# Shaping a minibinder for a UspA domain-containing protein

Our target is a UspA domain-containing protein, a member of the universal stress protein family.

Here is its sequence, possibly a single domain: MFRVLLPIDESESRAREQAERIAELPDAANAVTVDVVHVHGASGPEAPTSPSGSFDPNSAAVQEDVTDLESLPDSIETATDLLDAEGVEYAVHEARGDPAEVIVSLAEKYESDRIVIGARSQSPVGKVLFGSVAQAVILDSDRPVTTVVVS

Our starting binder is a helical miniprotein of 81 residues: SILFLLRELEIIMKYSKDPEEAFFEAKRIIRKIMRRVSKDSKEYLSLIKIYHLYKNPEMKEEAIKELEKLYEEVEEEEENQ

Predicted starting complex, target first:
């Protein structure tokens, strides 16, 4: 299986374009597996886990669970819905830390064949601007990096 | 239909052999269902309860029972449509 690391931030348009480029790979439904990754910032919410079987919807612990469930951005579902529709196998991972460092580390851990990241063309001159994360990933990764230009 | 997603969630919670992987898959599916139901609905509150229970390994069976209850309620509602 050709293994793709797909880092998804909060941008719906980047997520869609990134997933589309994977679905266009030859025989993607049978030959490709995708690790979809969202990296949360290092100082994300910390929620104590309640061991109690008692459920109080107004408790701080339950409110932290609601916050945790809502922390996964809609862009992840945009990407996964497209992969589902095209029959491409994937798994979703969440991580915390510096996005570029985490992405490079996970690509090594998973032995990814490719990292697919989004880049944005700068209209009107058409110059491509790499964000700081994409630039760091391109410079620091030992794995091939495919950039996907998003209009 | 959310019944398909609830069935996927049941399978993950009951039969997954890797607890960490199962947790993240369950979270993703719960989130996916939550986007498809009203935030004021009983279904939304039940999903939060299922997640809360599932985070505690000692309450896994209670989480599964709550999921089965939710599945039956949704199934009955769809049959009355």
């Amino acid at each position: 299986m050709f293994r793709v690391l797909l880092p998804i931030d909060e941008s719906e348009s980047r997520a869609r374009e990134q997933a589309e480029r994977i679905a266009e790979l030859p025989d993607a439904a049978n030959a490709v597996t995708v690790d979809v990754v969202h990296v949360h910032g290092a100082s994300g919410p910390e929620a104590p886990t309640s061991p109690s079987g008692s459920f109080d919807p107004n408790s701080a612990a339950v409110q932290e669970d609601v916050t945790d469930l809502e922390s996964l951005p809609d862009s992840i579902e945009t990407a996964t819905d497209l992969l589902d529709a095209e029959g491409v196998e994937y798994a979703v991972h969440e991580a915390r830390g510096d996005p570029a460092e985490v992405i490079v580390s996970l690509a090594e851990k998973y032995e990814s064949d490719r990292i697919v990241i989004g880049a944005r063309s700068q209209s009107p001159v058409g110059k491509v601007l790499f964000g700081s994360v994409a630039q760091a990933v391109i410079l620091d990764s030992d794995r091939p990096v495919t950039t996907v230009v998003v209009s | 239909s959310i019944l398909f997603l609830l069935r996927e969630l049941e399978i993950i919670m009951k039969y997954s052999k890797d607890p960490e992987e199962a947790f993240f898959e369950a979270k993703r599916i719960i989130r996916k269902i939550m986007r498809r139901v009203s935030k004021d609905s009983k279904e939304y509150l039940s999903l939060i309860k299922i997640y809360h229970l599932y985070k505690n390994p000692e309450m896994k069976e209670e989480a599964i029972k709550e999921l089965e209850k939710l599945y039956e309620e949704v199934e009955e509602e769809e049959e009355n449509q």

The site on the target spans helices, loops and a strand. It mixes acidic residues, including D65, D68, E70 and E77, with hydrophobic ones such as F55, V66 and L69. The binder meets it with its second and third helices.

All the structures and binding effects that follow come from computation, not experiment. We compare each design with the best so far, which we call the template.

## 1. F24D

We begin with F24D, in helix 2, and get a predicted gain. The phenylalanine only grazes the target's V92 and E94, and the aspartate has no lasting partner, so local contacts don't explain it. The effect may be indirect, since the binder's R31 now pairs with target D68. This becomes our template.

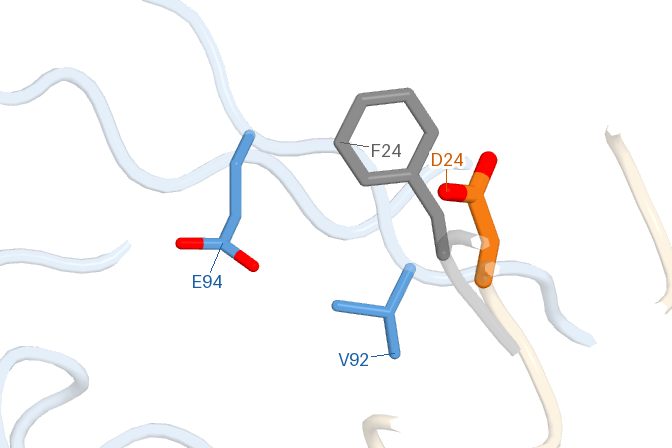
F24D near V92 and E94, with the old side chain gray, the new one orange and target residues blue. In every panel, a dashed line is a polar contact in that particular model; only those that persist from model to model count as bonds in the text.

## 2. Y51S

Y51S, in helix 3, is predicted to weaken binding. Tyrosine lies against the target's D65 and L69 and hydrogen-bonds to D68. Serine keeps only the L69 contact, probably because it is too short to reach the others.

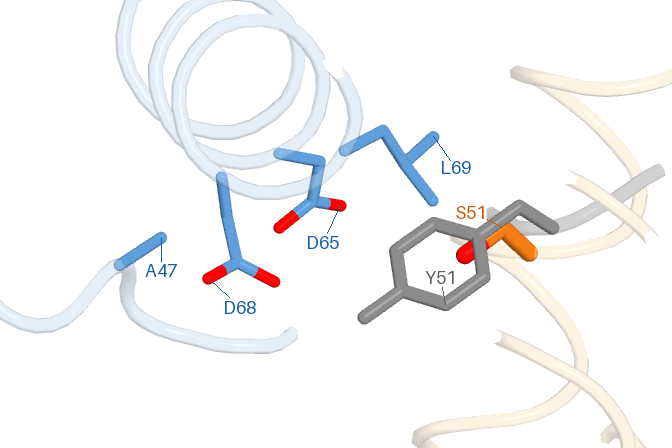
Y51S with target residues D65, D68 and L69.

## 3. E43Y, Y44R and M59L

Together, E43Y, Y44R and M59L rank worse. In helix 3, position 43 stays unengaged, while position 44 trades a hydrogen bond to target E70 for a salt bridge. The loop leucine settles against target G53. These contacts offer no obvious culprit.

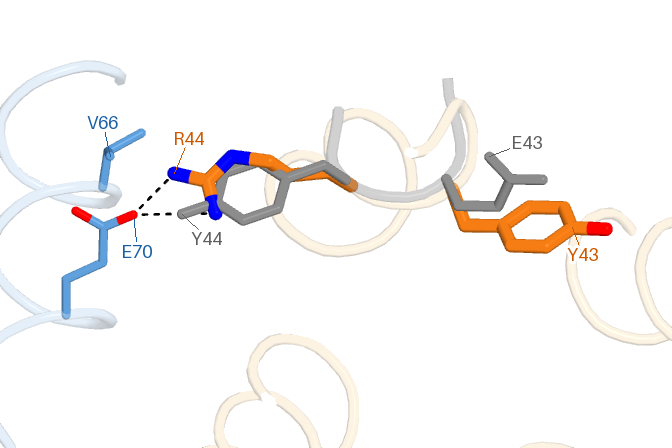
Y44R and E43Y with target residues V66 and E70.

## 4. R28W

R28W leaves predicted binding about the same. This helix 2 arginine hydrogen-bonds to the target's Y90 and touches V92, whereas tryptophan spreads across L72, I76, E77, T80 and V92. The binder's R31 also loses its salt bridges, perhaps offsetting the extra packing. We keep the template.

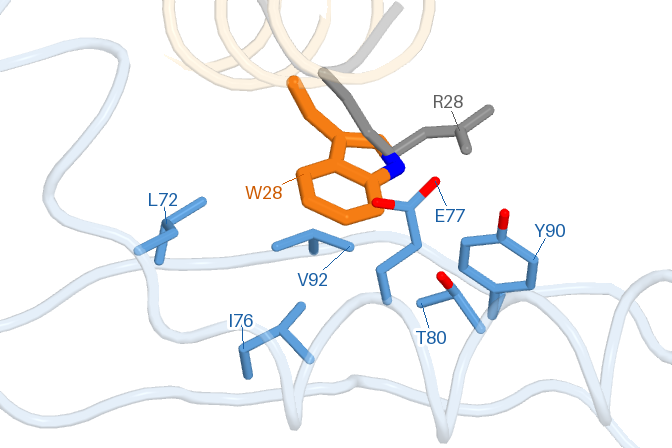
R28W among target residues L72, I76, E77, T80, Y90 and V92.

## 5. K39Y

The loop change K39Y brings a predicted loss. Lysine sits just within reach of target E70, so its positive charge may matter. This design cannot be placed reliably on the target, which leaves the tyrosine's contacts unknown.

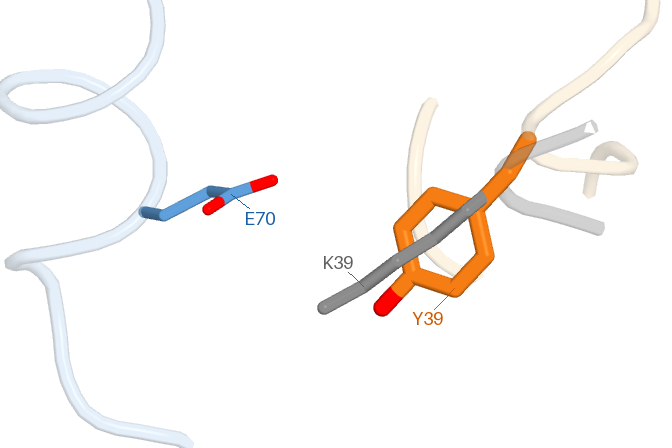
K39Y beside target E70.

## 6. R28W, L53F and M59F

Combining R28W with L53F and M59F is predicted to boost binding. Tryptophan covers the same patch as before. Position 53, previously idle in helix 3, now meets the target's G53, S54 and F55, while position 59 goes from brushing target G53 to resting on S52 and G53.

Since R28W alone is neutral, the phenylalanines probably contribute, perhaps by laying flat rings against that loop, though we cannot separate their effects. All three changes enter the template.

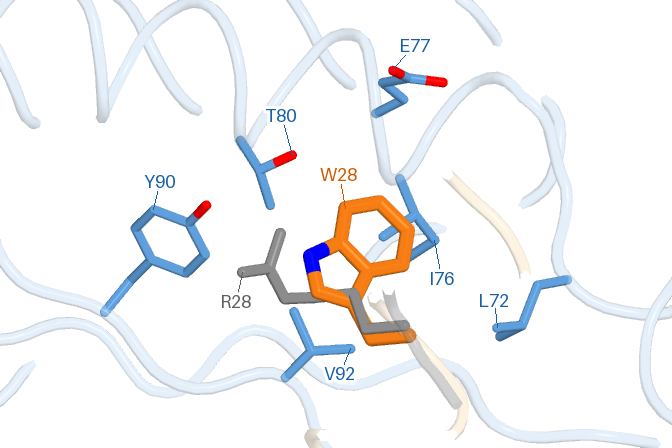
R28W with target residues L72, I76, E77, T80, Y90 and V92.

## 7. I48H

With I48H, we expect a much weaker binder. From helix 3, isoleucine nestles against the target's F55 and V66. Histidine retains only F55, and the binder's Y44 loses its hydrogen bond to target E70. A polar ring seems poorly suited to this greasy patch.

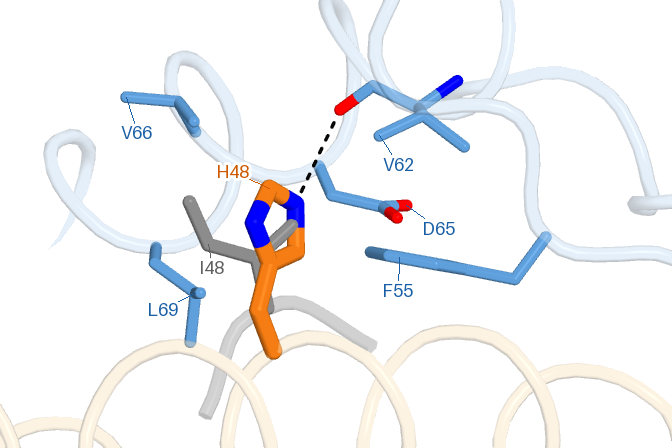
I48H facing target residues F55 and V66.

## 8. E79A

E79A makes no appreciable difference to the prediction. Neither side chain at this helix 4 position holds on to the target, and the template keeps its glutamate.

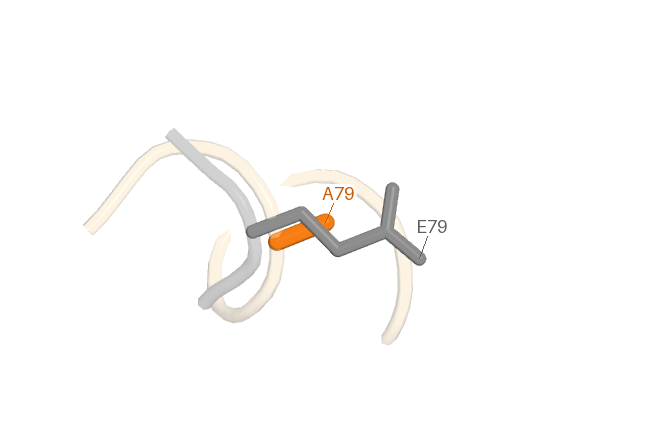
E79A, with no target residue near enough to show.

## 9. W28Y, Y51R and F53I

Next come W28Y, Y51R and F53I, for a large predicted loss. The original rings touch three separate target patches, around L72, D65 and F55. No trustworthy arrangement emerges for the new complex, so we can neither describe its contacts nor blame one change.

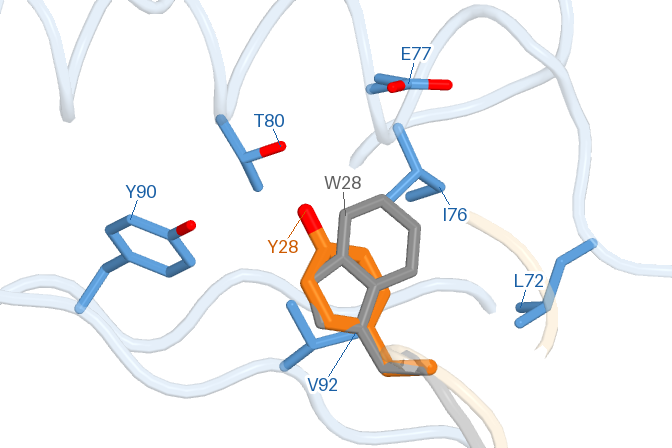
W28Y overlaid on the template's pose, near target residues L72, I76, T80 and V92.

## 10. K32R

K32R, in helix 2, ranks about level with the template. Lysine skims the target's E77 and D84, and arginine forms a salt bridge with D84. The extra pairing brings no evident benefit, and the change is left behind.

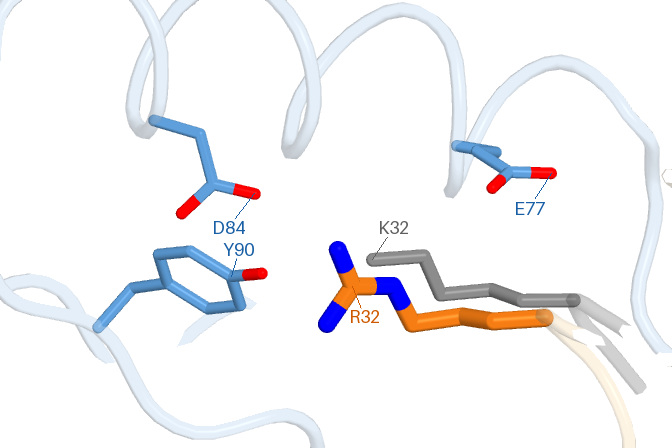
K32R with target residues E77, D84 and Y90.

## 11. W28T

W28T is predicted to strengthen binding greatly. Threonine gives up the tryptophan's broad patch, touches the target's Y90 and A91, and hydrogen-bonds to the backbone of V92. Nearby, the binder's D24 gains a hydrogen bond to target H93, and its E20 pairs with target K109.

A small polar side chain may let helix 2 sit more snugly along the strand. We carry T28 forward.

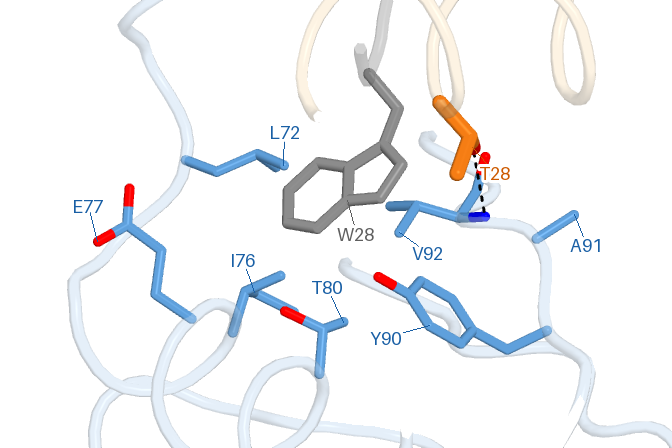
W28T with target residues L72, Y90, A91 and V92.

## 12. D24N

D24N is predicted to diminish binding. Aspartate touches and hydrogen-bonds to the target's H93, whereas asparagine merely brushes V92. The bridge from binder E20 to target K109 also goes, although binder K32 finds new partners. With size nearly unchanged, the negative charge seems to matter.

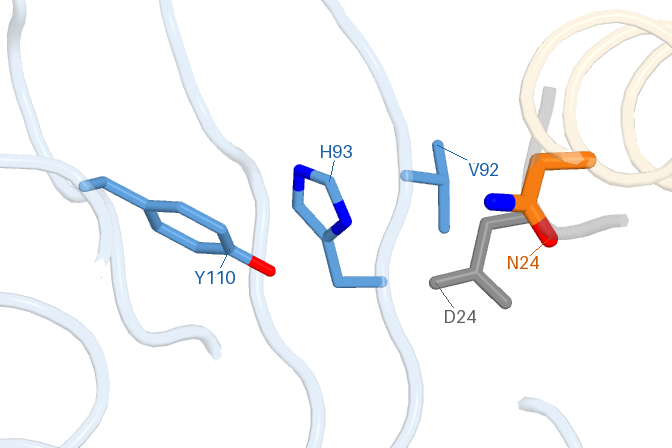
D24N near target residues V92, H93 and Y110.

## 13. E21I

For E21I, in helix 2, predicted binding is essentially unchanged. Glutamate forms a salt bridge with target R3, and isoleucine offers no replacement contact. That bridge looks dispensable, though E21 stays in the template.

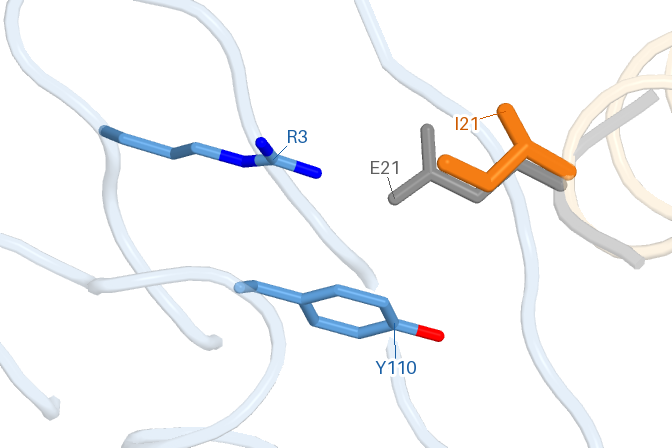
E21I with target residues R3 and Y110.

## 14. M34F, L45W and F53Q

The design carrying M34F, L45W and F53Q ranks far worse. Position 34 keeps target L69 and adds E70, and position 45 keeps target F55 and adds P57 and V66. Glutamine, however, lets go of the target's G53, S54 and F55. That may outweigh the additions, but the effects are entangled.

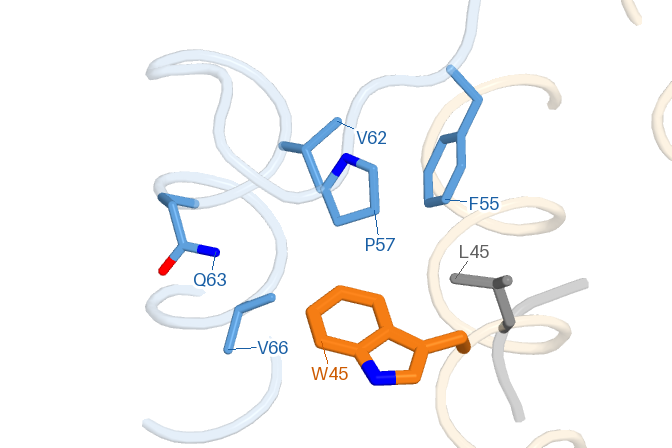
L45W among target residues F55, P57 and V66.

## 15. F53T

On its own, F53T produces a large predicted loss. Threonine has no stable hold on the target's G53, S54 or F55, and the binder's distant E20 and D24 lose their partners too. This isolates position 53, whose ring may help seat the whole binder.

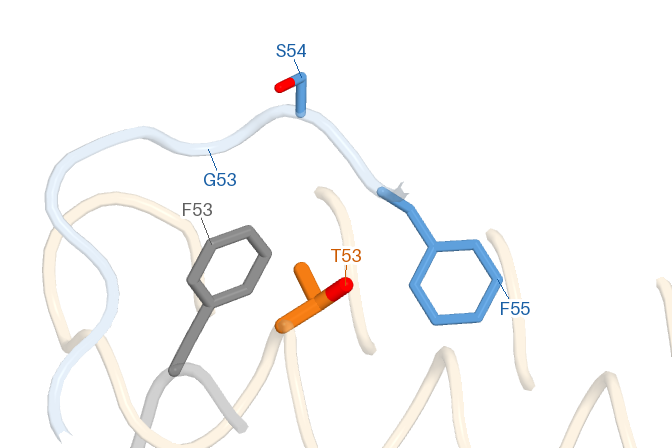
F53T beside target residues G53, S54 and F55.

## 16. E21V, F53L and F59L

A design with E21V, F53L and F59L is expected to be a far weaker binder. Valine drops the bridge to target R3, and neither leucine maintains the rings' contacts along the target loop from P51 to F55. Because E21I is tolerated, the missing rings are the likelier cause.

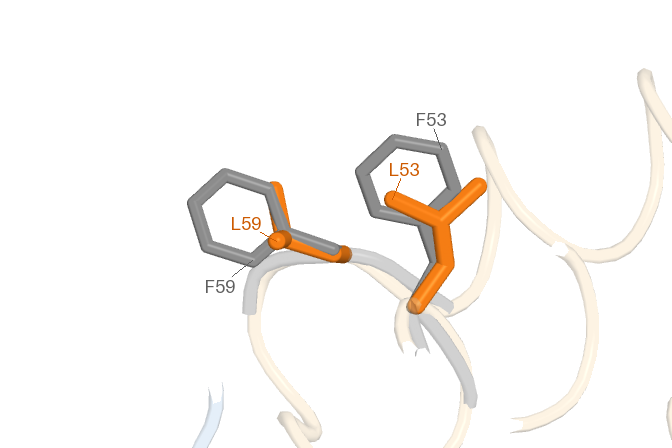
F59L and F53L, with the old binder overlaid on the new pose and no target residue close enough to show.

## 17. K39E

K39E is predicted to weaken binding sharply. In this template, the loop lysine forms a salt bridge with target E70. Glutamate puts a negative charge beside that same acid, presumably turning attraction into repulsion.

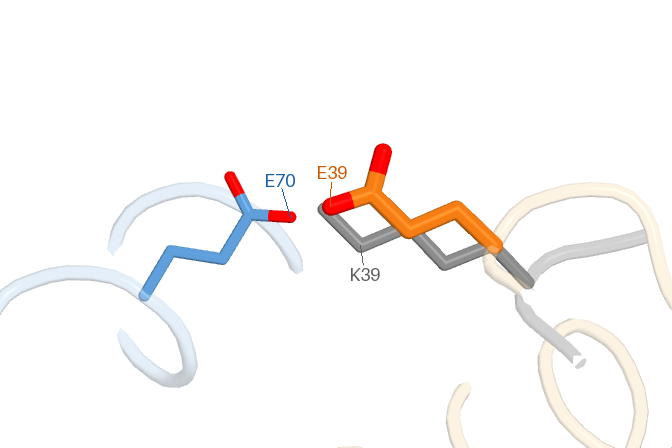
K39E next to target E70.

## 18. Y51K

Y51K ranks far worse. Lysine still touches the target's D65 and L69, and replaces the hydrogen bond to D68 with salt bridges to D65 and D68. Recalling serine's result, we can infer that tyrosine's rigid ring and hydroxyl suit this spot better than a short or flexible side chain.

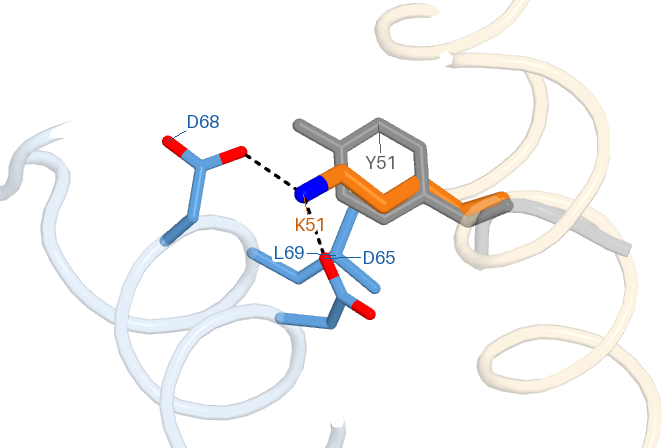
Y51K with target residues D65, D68 and L69.

## 19. T28I, K39Y and N56Q

T28I, K39Y and N56Q together are predicted to diminish binding greatly. Isoleucine touches the target's L72 and V92 but lacks threonine's hydrogen bond, and tyrosine loses the bridge to target E70. Loop position 56, previously free, reaches target P51 and the backbone of S52. The lost polar contacts plausibly dominate, though no change is isolated.

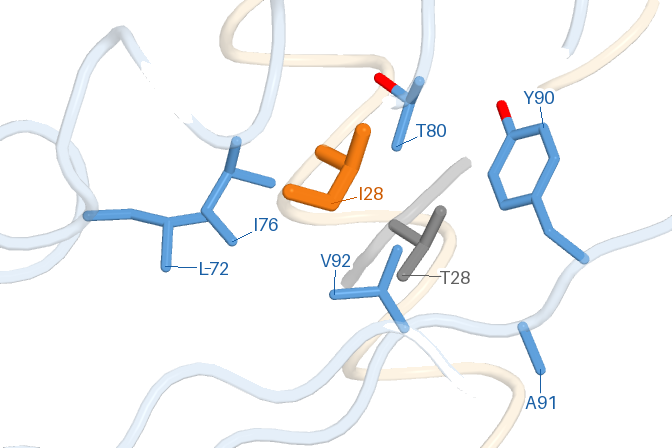
T28I with target residues L72, Y90, A91 and V92.

## What this target wants

Design 11 is the best overall, ranking far better than the start through F24D, R28T, L53F and M59F.

Its sequence is: SILFLLRELEIIMKYSKDPEEAFDEAKTIIRKIMRRVSKDSKEYLSLIKIYHFYKNPEFKEEAIKELEKLYEEVEEEEENQ

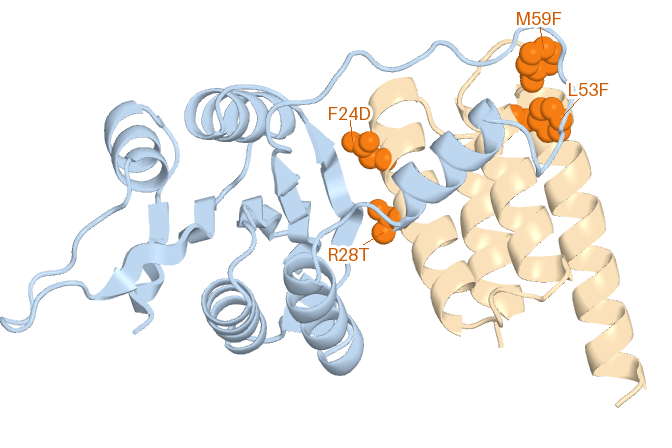
The final complex, with the target pale blue, the binder pale orange and changed side chains as orange spheres.

The predictions favor a hydrophobic center, with binder I48 against target F55 and V66, and an aromatic ring at binder position 53, probably also 59, along the target's P51 to F55 loop. They favor tyrosine at binder position 51, where it combines packing with a hydrogen bond to target D68.

Facing the target's strand, they prefer a small hydrogen-bonding threonine at binder position 28 and aspartate at 24. The binder's K27, R31, K39 and K55 complement the target's acids, although of these only K39 is tested.

The predictions argue against histidine at binder position 48, an acid at 39, and removing the rings at 51 or 53. On this surface, an added salt bridge or a bulkier side chain does not by itself promise a predicted gain.